The site considered here, on the 50S ribosomal protein L29 from Emdodecavirus, poses a problem of mixed chemistry. Its helices display aromatic and aliphatic side chains among acids, amides and lysines, so a binder has to cover nonpolar surface without leaving buried polar groups unpaired. The binder is a 123-residue nanobody, numbered sequentially, like the target, and not by an antibody scheme. All structures and outcomes are computed, and none has been tested by experiment.

Target sequence: MSDVFAAKQKAIAANYDKSLTLEEKRQAWRNVLMACHTERLEASKLKYGMSYARDVRLGDTEWDAKAQIETITKMIVKQRAAEKAAA

Starting nanobody: QVQLVESGGGLVQAGGSLRLSCAASGRTFSGKDMAWFRQAPGKEREFVAAVSYDGSTNYADSVKGRFTISRDNAKNTVFLQMNSLKPEDTAVYYCAASYGLGFNGDDFPAAYWGQGTQVTVSS

Predicted starting complex, target first:
Amino acid sequence: MSDVFAAKQKAIAANYDKSLTLEEKRQAWRNVLMACHTERLEASKLKYGMSYARDVRLGDTEWDAKAQIETITKMIVKQRAAEKAAA
Amino acid sequence: QVQLVESGGGLVQAGGSLRLSCAASGRTFSGKDMAWFRQAPGKEREFVAAVSYDGSTNYADSVKGRFTISRDNAKNTVFLQMNSLKPEDTAVYYCAASYGLGFNGDDFPAAYWGQGTQVTVSS
């Protein structure tokens, strides 16, 4: 139910969706990072802050999203180079 | 940190068998497609086999009928059973993981890679 959970499921689904561009897939993973940032910001407003378990889960999600963004970015660079060479 | 660790490599006579294992952390393994690649000296890395999150498999033509990929989701482990080994199978074998991006060609990098395990097949 969390915004982070929903964003991650959407980004995973985007990876499998052949109708999406690499840029759209990368944006879906960037949206995961934005959701994580929002959750950390909201937790900073709580009297007792964020639990250890919640912090670990967010960290794992952030790490996963960063790895996906880096990989997709390399793919985009390759795609643009191939398009330029063919032009 | 290192999230995938391969093991089971070694020296084997042609015609022999080896079983490679890849131990993954739960966060690296969960919900992902898993694959084996290999790289011989002086050659580009090449796809060997993949097993999707749902259990479906895919193999390079050069290994079909000889190699079997499998996954154990309870143990976060992927295996490569290599039978009828040939000297041409000599390479460093790498375990890889990704969400659906990486298993339709050698050119598509997986998001996560292991350090590799050496397999040497002598004639």

The starting nanobody cannot be placed reliably on the target. Each step edits the best design so far and is compared with it.

## Step 1: position 27

The edit is arginine 27 to tyrosine in CDR1, replacing a positive charge that has no assignable partner with an aromatic ring. Predicted affinity decreases. The variant also lacks a dependable pose, so contacts cannot explain the result.

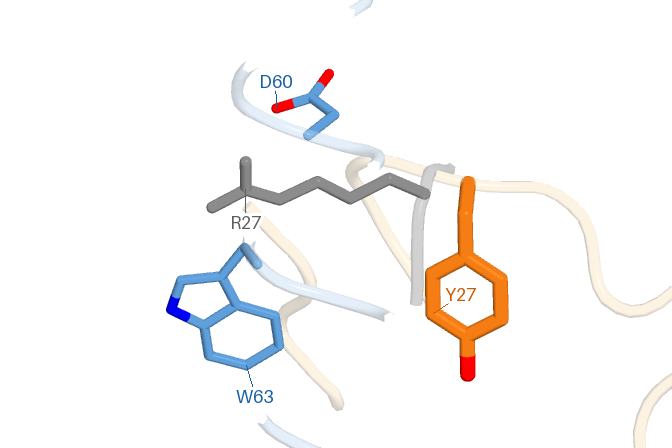
Arginine 27 to tyrosine near target Asp60 and Trp63, with the old side chain gray, the new one orange and target residues blue. Here and below, any dashes link polar atoms that lie close in one sampled model; the description keeps to bonds found in a majority of the models.

## Step 2: positions 99, 101 and 112

Three CDR3 residues of unknown contacts change together: tyrosine 99 to phenylalanine, leucine 101 to valine and tyrosine 112 to histidine. The variant comes out behind in the prediction. Its placement stays uncertain, and no single edit can be blamed.

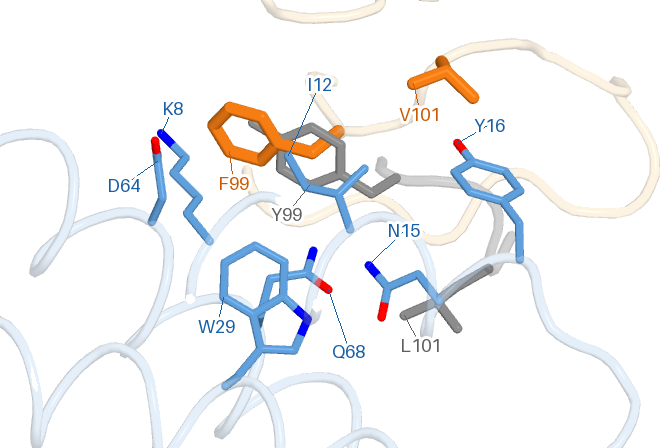
Tyrosine 99 to phenylalanine and leucine 101 to valine, with target residues including Tyr16, Trp29 and Asp64.

## Step 3: positions 31, 101 and 108

Glycine 31 to phenylalanine adds a ring to CDR1 of the unplaced starting design, while leucine 101 to glutamine and phenylalanine 108 to leucine alter CDR3. The combination is predicted to be deleterious, and no trustworthy interface emerges.

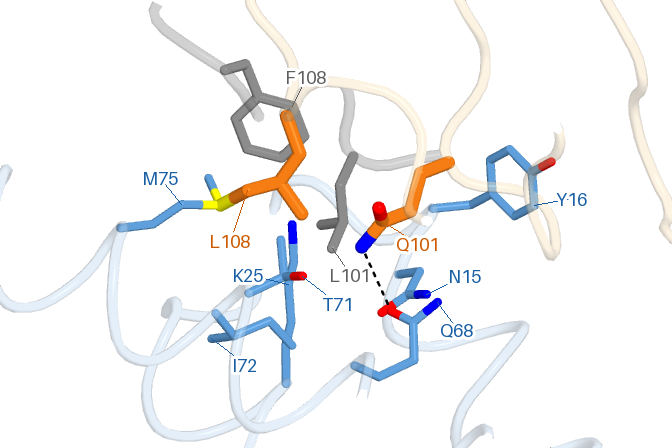
Leucine 101 to glutamine and phenylalanine 108 to leucine, with target residues including Tyr16, Ile72 and Met75.

## Step 4: positions 53, 111 and 112

Tyrosine 53 to leucine in CDR2 accompanies alanine 111 to serine and tyrosine 112 to valine in CDR3, making two aromatic residues aliphatic. Predicted affinity falls. Neither design has contacts certain enough to suggest why.

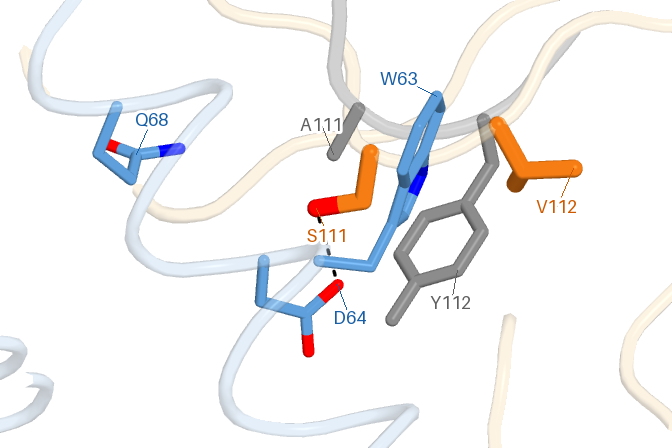
Alanine 111 to serine and tyrosine 112 to valine near target Trp63, Asp64 and Gln68, with the old binder overlaid on the new pose.

## Step 5: positions 100, 105 and 108

Glycine 100 to phenylalanine, glycine 105 to leucine and phenylalanine 108 to glutamate give CDR3 added bulk, less flexibility and another negative charge. The prediction puts this variant behind the starting design, with its binding mode still unresolved.

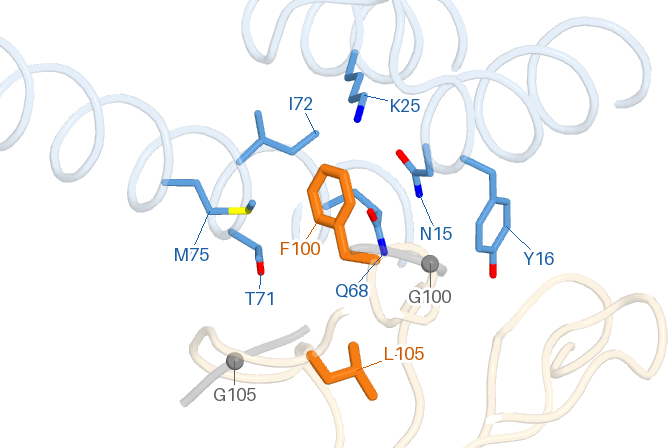
Glycine 100 to phenylalanine and glycine 105 to leucine, with target residues including Asn15, Tyr16 and Ile72.

## Step 6: positions 27, 99 and 112

Arginine 27 to histidine in CDR1 is combined with tyrosine 99 to glutamine and tyrosine 112 to glycine, which take two rings out of CDR3. Together the edits are predicted to be deleterious. Again there is no reliable structure to interpret.

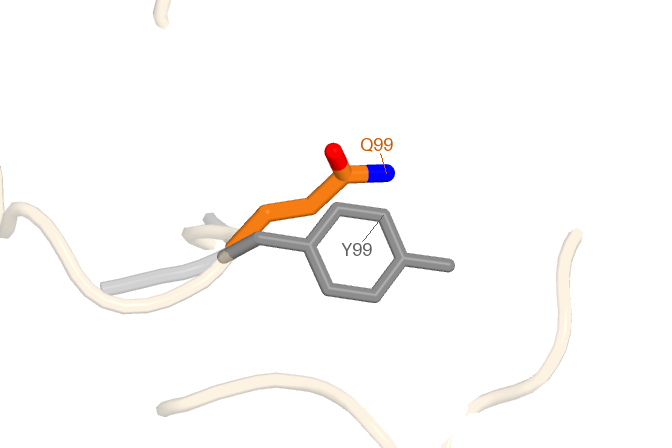
Tyrosine 99 to glutamine, with the old binder overlaid on the new pose and no target residue near enough to draw.

## Step 7: position 99

Tyrosine 99 to threonine keeps a hydroxyl on a much shorter side chain, at a position whose partners are still undefined. Predicted affinity decreases and the pose remains doubtful. The starting sequence is still the best design so far.

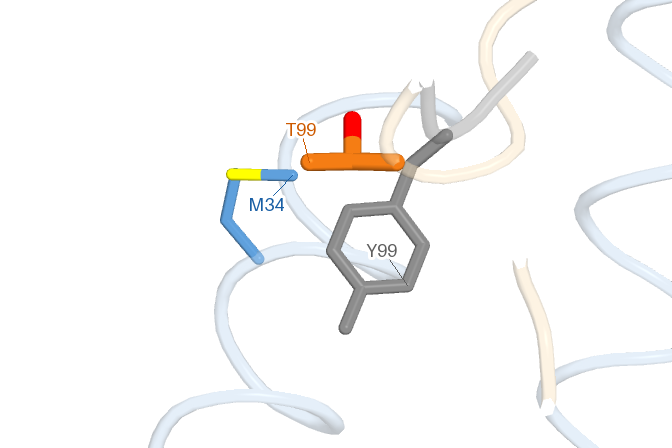
Tyrosine 99 to threonine near target Met34, with the old binder overlaid on the new pose.

## Step 8: position 30

Serine 30 to arginine replaces a small CDR1 residue of unknown contacts with a long, positively charged one. Predicted affinity increases, and the edit is carried forward. The nanobody now takes a defined pose in which its Arg30 forms a salt bridge with target Asp60. That charge pair probably helps fix the orientation.

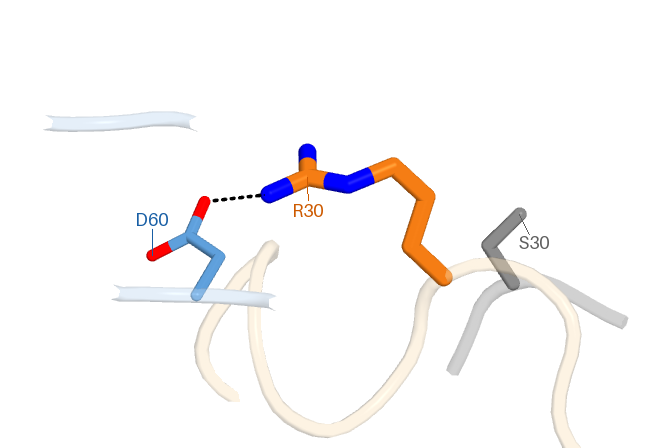
Serine 30 to arginine beside target Asp60.

## Step 9: positions 99, 111 and 112

The edits, all in CDR3, are tyrosine 99 to phenylalanine, alanine 111 to proline and tyrosine 112 to glutamine. Binder Tyr99 lies against target Ile12, Trp29 and Gln68, with a backbone hydrogen bond to Asn15. Binder Ala111 and Tyr112 rest on target Ala67, and both tyrosines hydrogen-bond to target Asp64.

Predicted affinity decreases sharply, and the defined pose is lost. Removing both tyrosine hydroxyls from Asp64 is a plausible cause, although the edits are not separated here.

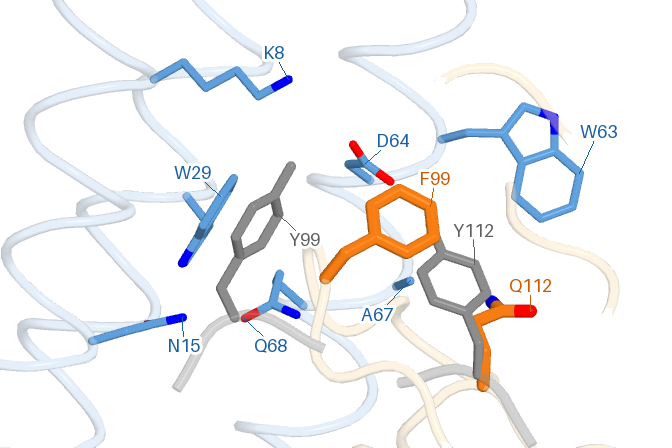
Tyrosine 99 to phenylalanine and tyrosine 112 to glutamine near target Trp29, Trp63 and Asp64, with the variant overlaid on the earlier pose.

## Step 10: positions 53, 99 and 104

Tyrosine 53 to isoleucine in CDR2 joins tyrosine 99 to leucine and asparagine 104 to aspartate in CDR3. Binder Tyr53 and Asn104 only graze target Tyr16 and Asn15, respectively, whereas binder Tyr99 is closely engaged. The variant comes out behind in the prediction and can no longer be placed with confidence. Losing Tyr99 is the likeliest reason, though the other edits may contribute.

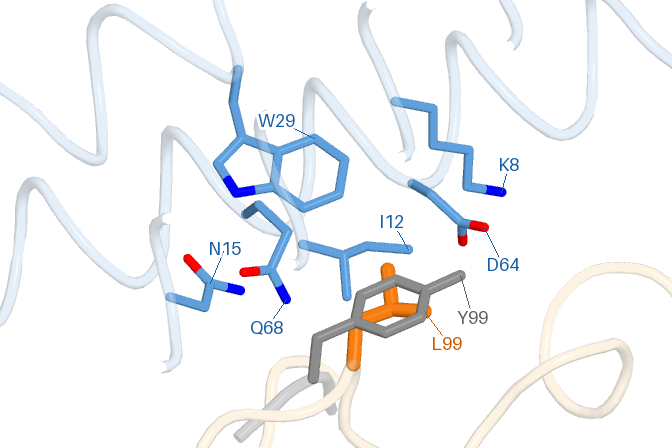
Tyrosine 99 to leucine among target residues including Ile12, Trp29 and Asp64.

## Step 11: positions 100, 108 and 111

Three CDR3 residues grow: glycine 100 to leucine, phenylalanine 108 to tryptophan and alanine 111 to isoleucine. The glycine brushes target Tyr16, the phenylalanine covers target Ile72 and Met75, and the alanine meets target Ala67. The set is predicted to be deleterious, and the pose becomes uncertain. The added volume may not fit against the helices.

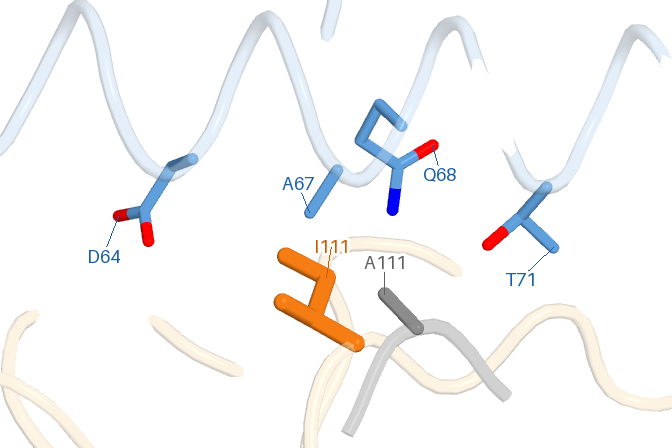
Alanine 111 to isoleucine beside target Asp64, Ala67, Gln68 and Thr71.

## Step 12: positions 108, 110 and 111

This step makes phenylalanine 108 to threonine, alanine 110 to valine and alanine 111 to proline in CDR3. Beforehand, the phenylalanine contacts target Ile72 and Met75, binder Ala110 just reaches target Thr71, and binder Ala111 sits on target Ala67.

Predicted affinity increases greatly, and all three edits are kept. Binder Thr108 only skims target Asn15 and Met75, and Val110 remains in light contact with target Thr71. Binder Pro111 spans target Ala67 and Gln68, while the unedited Pro109 leaves target Met75 for Asn15 and Ile72. Consecutive prolines may stiffen the loop, and the smaller residue at 108 may let it reseat, but the gain can be credited only to the set.

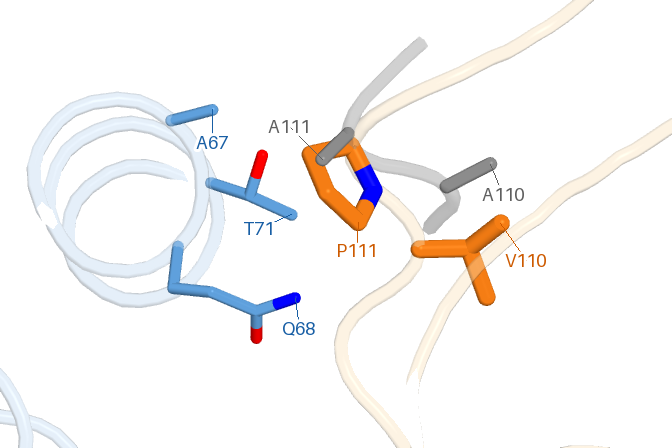
Alanine 111 to proline and alanine 110 to valine beside target Ala67, Gln68 and Thr71.

## Step 13: position 99

Tyrosine 99 to phenylalanine removes only a hydroxyl. The tyrosine contacts target Ile12, Asn15 and Trp29, hydrogen-bonds to Asp64, and has a backbone hydrogen bond to Asn15.

The edit is predicted to be strongly deleterious. The new ring nestles among target Lys8, Ile12, Trp29, Asp64 and Gln68, but the hydrogen bond to Asp64 is gone and the backbone bond moves to target Tyr16. Binder Asp33 and Ser98 lose their hydrogen bonds to target Tyr16 and Gln68, and binder Phe103 leaves Tyr16. New contacts from binder Thr108 and Pro109 do not compensate. The hydroxyl appears both to satisfy the acid and to hold the loop in register.

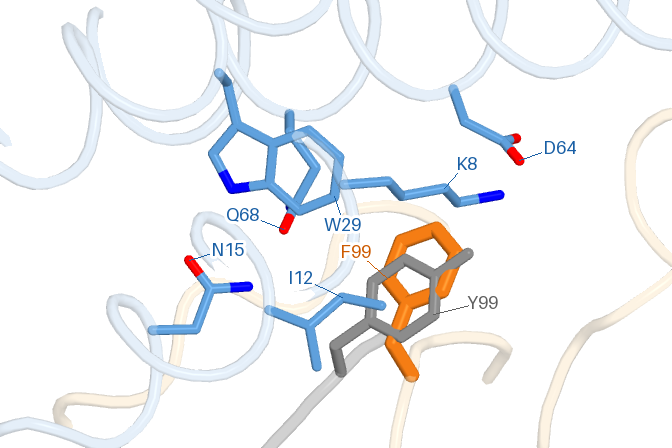
Tyrosine 99 to phenylalanine among target residues including Ile12, Trp29 and Asp64.

## Step 14: position 112

Tyrosine 112 to leucine changes a CDR3 residue that lies against target Trp63 and Ala67 and hydrogen-bonds to Asp64. The variant comes out far behind in the prediction. The leucine finds no lasting contact, the pose shifts, and binder Gln3 parts from target Trp63. Hydrophobicity alone seems unable to replace the ring and its hydroxyl.

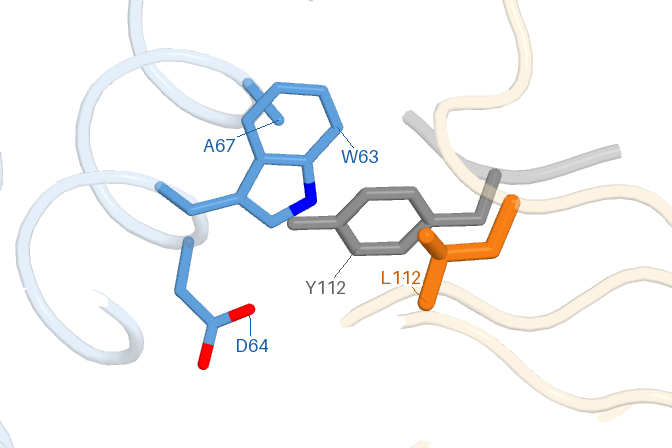
Tyrosine 112 to leucine beside target Trp63, Asp64 and Ala67.

## Step 15: position 103

Phenylalanine 103 to asparagine swaps a CDR3 ring that leans on target Tyr16 for a small amide. The edit is predicted to be beneficial and is retained. The asparagine still contacts Tyr16, adds a hydrogen bond to its backbone, and reaches target Lys18. An amide probably suits this spot because backbone groups are often free to pair where a helix gives way to a loop.

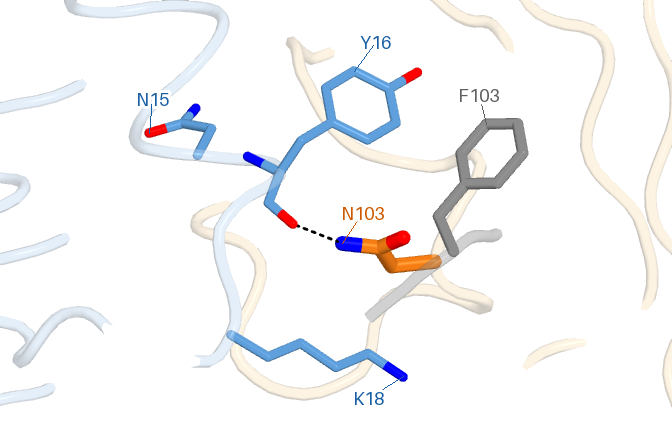
Phenylalanine 103 to asparagine beside target Asn15, Tyr16 and Lys18.

## Step 16: position 100

Glycine 100 to phenylalanine adds a ring where CDR3 lightly touches target Asn15 and Tyr16. Predicted affinity decreases steeply. The phenylalanine only grazes Tyr16, and binder Asp33 and Asn103 lose their hydrogen bonds to that residue. The backbone bond of binder Tyr99 switches from target Asn15 to Tyr16, as in step 13. Despite new contacts with target Trp63 and Met75, the loop seems to need the small size or backbone freedom of glycine.

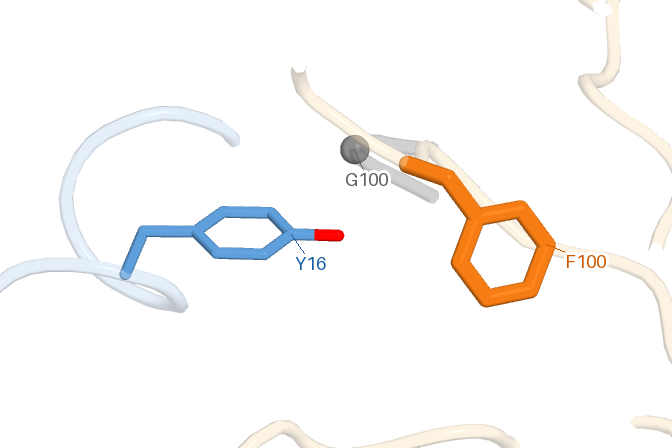
Glycine 100 to phenylalanine near target Tyr16, with the old binder overlaid on the new pose.

## The best design and what the target favors

The best design overall comes from step 15. It carries serine 30 to arginine, phenylalanine 103 to asparagine, phenylalanine 108 to threonine, alanine 110 to valine and alanine 111 to proline. It comes out far ahead of the start in the prediction, with a confidently modelled interface.

Final nanobody: QVQLVESGGGLVQAGGSLRLSCAASGRTFRGKDMAWFRQAPGKEREFVAAVSYDGSTNYADSVKGRFTISRDNAKNTVFLQMNSLKPEDTAVYYCAASYGLGNNGDDTPVPYWGQGTQVTVSS

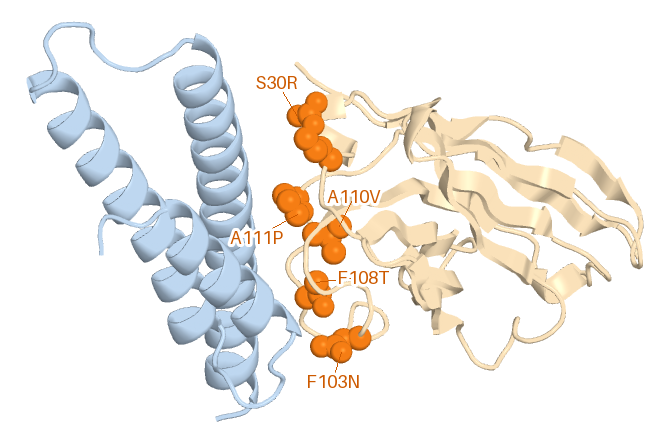
The whole final complex, with the target pale blue, the binder pale orange and side chains that differ from the start as orange spheres.

The predictions favor tyrosines at binder positions 99 and 112. Both hydrogen-bond to target Asp64, with the first ring against target Ile12 and Trp29 and the second against Trp63 and Ala67. They also favor positive charge in CDR1, where Arg27 and Arg30 pair with target Asp60 and Lys32 with target Asp64, although Lys32 is never varied.

Around target Tyr16, the favored binder offers hydrogen bonds from Asp33 and Asn103 and keeps glycine at 100. Further along CDR3, Thr108, Val110 and Pro111 are favored as a group, with Pro109 and Pro111 lying along the target helix from Ala67 to Ile72.

The predictions argue against removing the hydroxyl at 99, making 112 aliphatic or adding bulk at 100. A larger hydrophobic side chain is no guarantee of predicted affinity here: the favored design gives up two phenylalanines and keeps the tyrosines that combine packing with a hydrogen bond.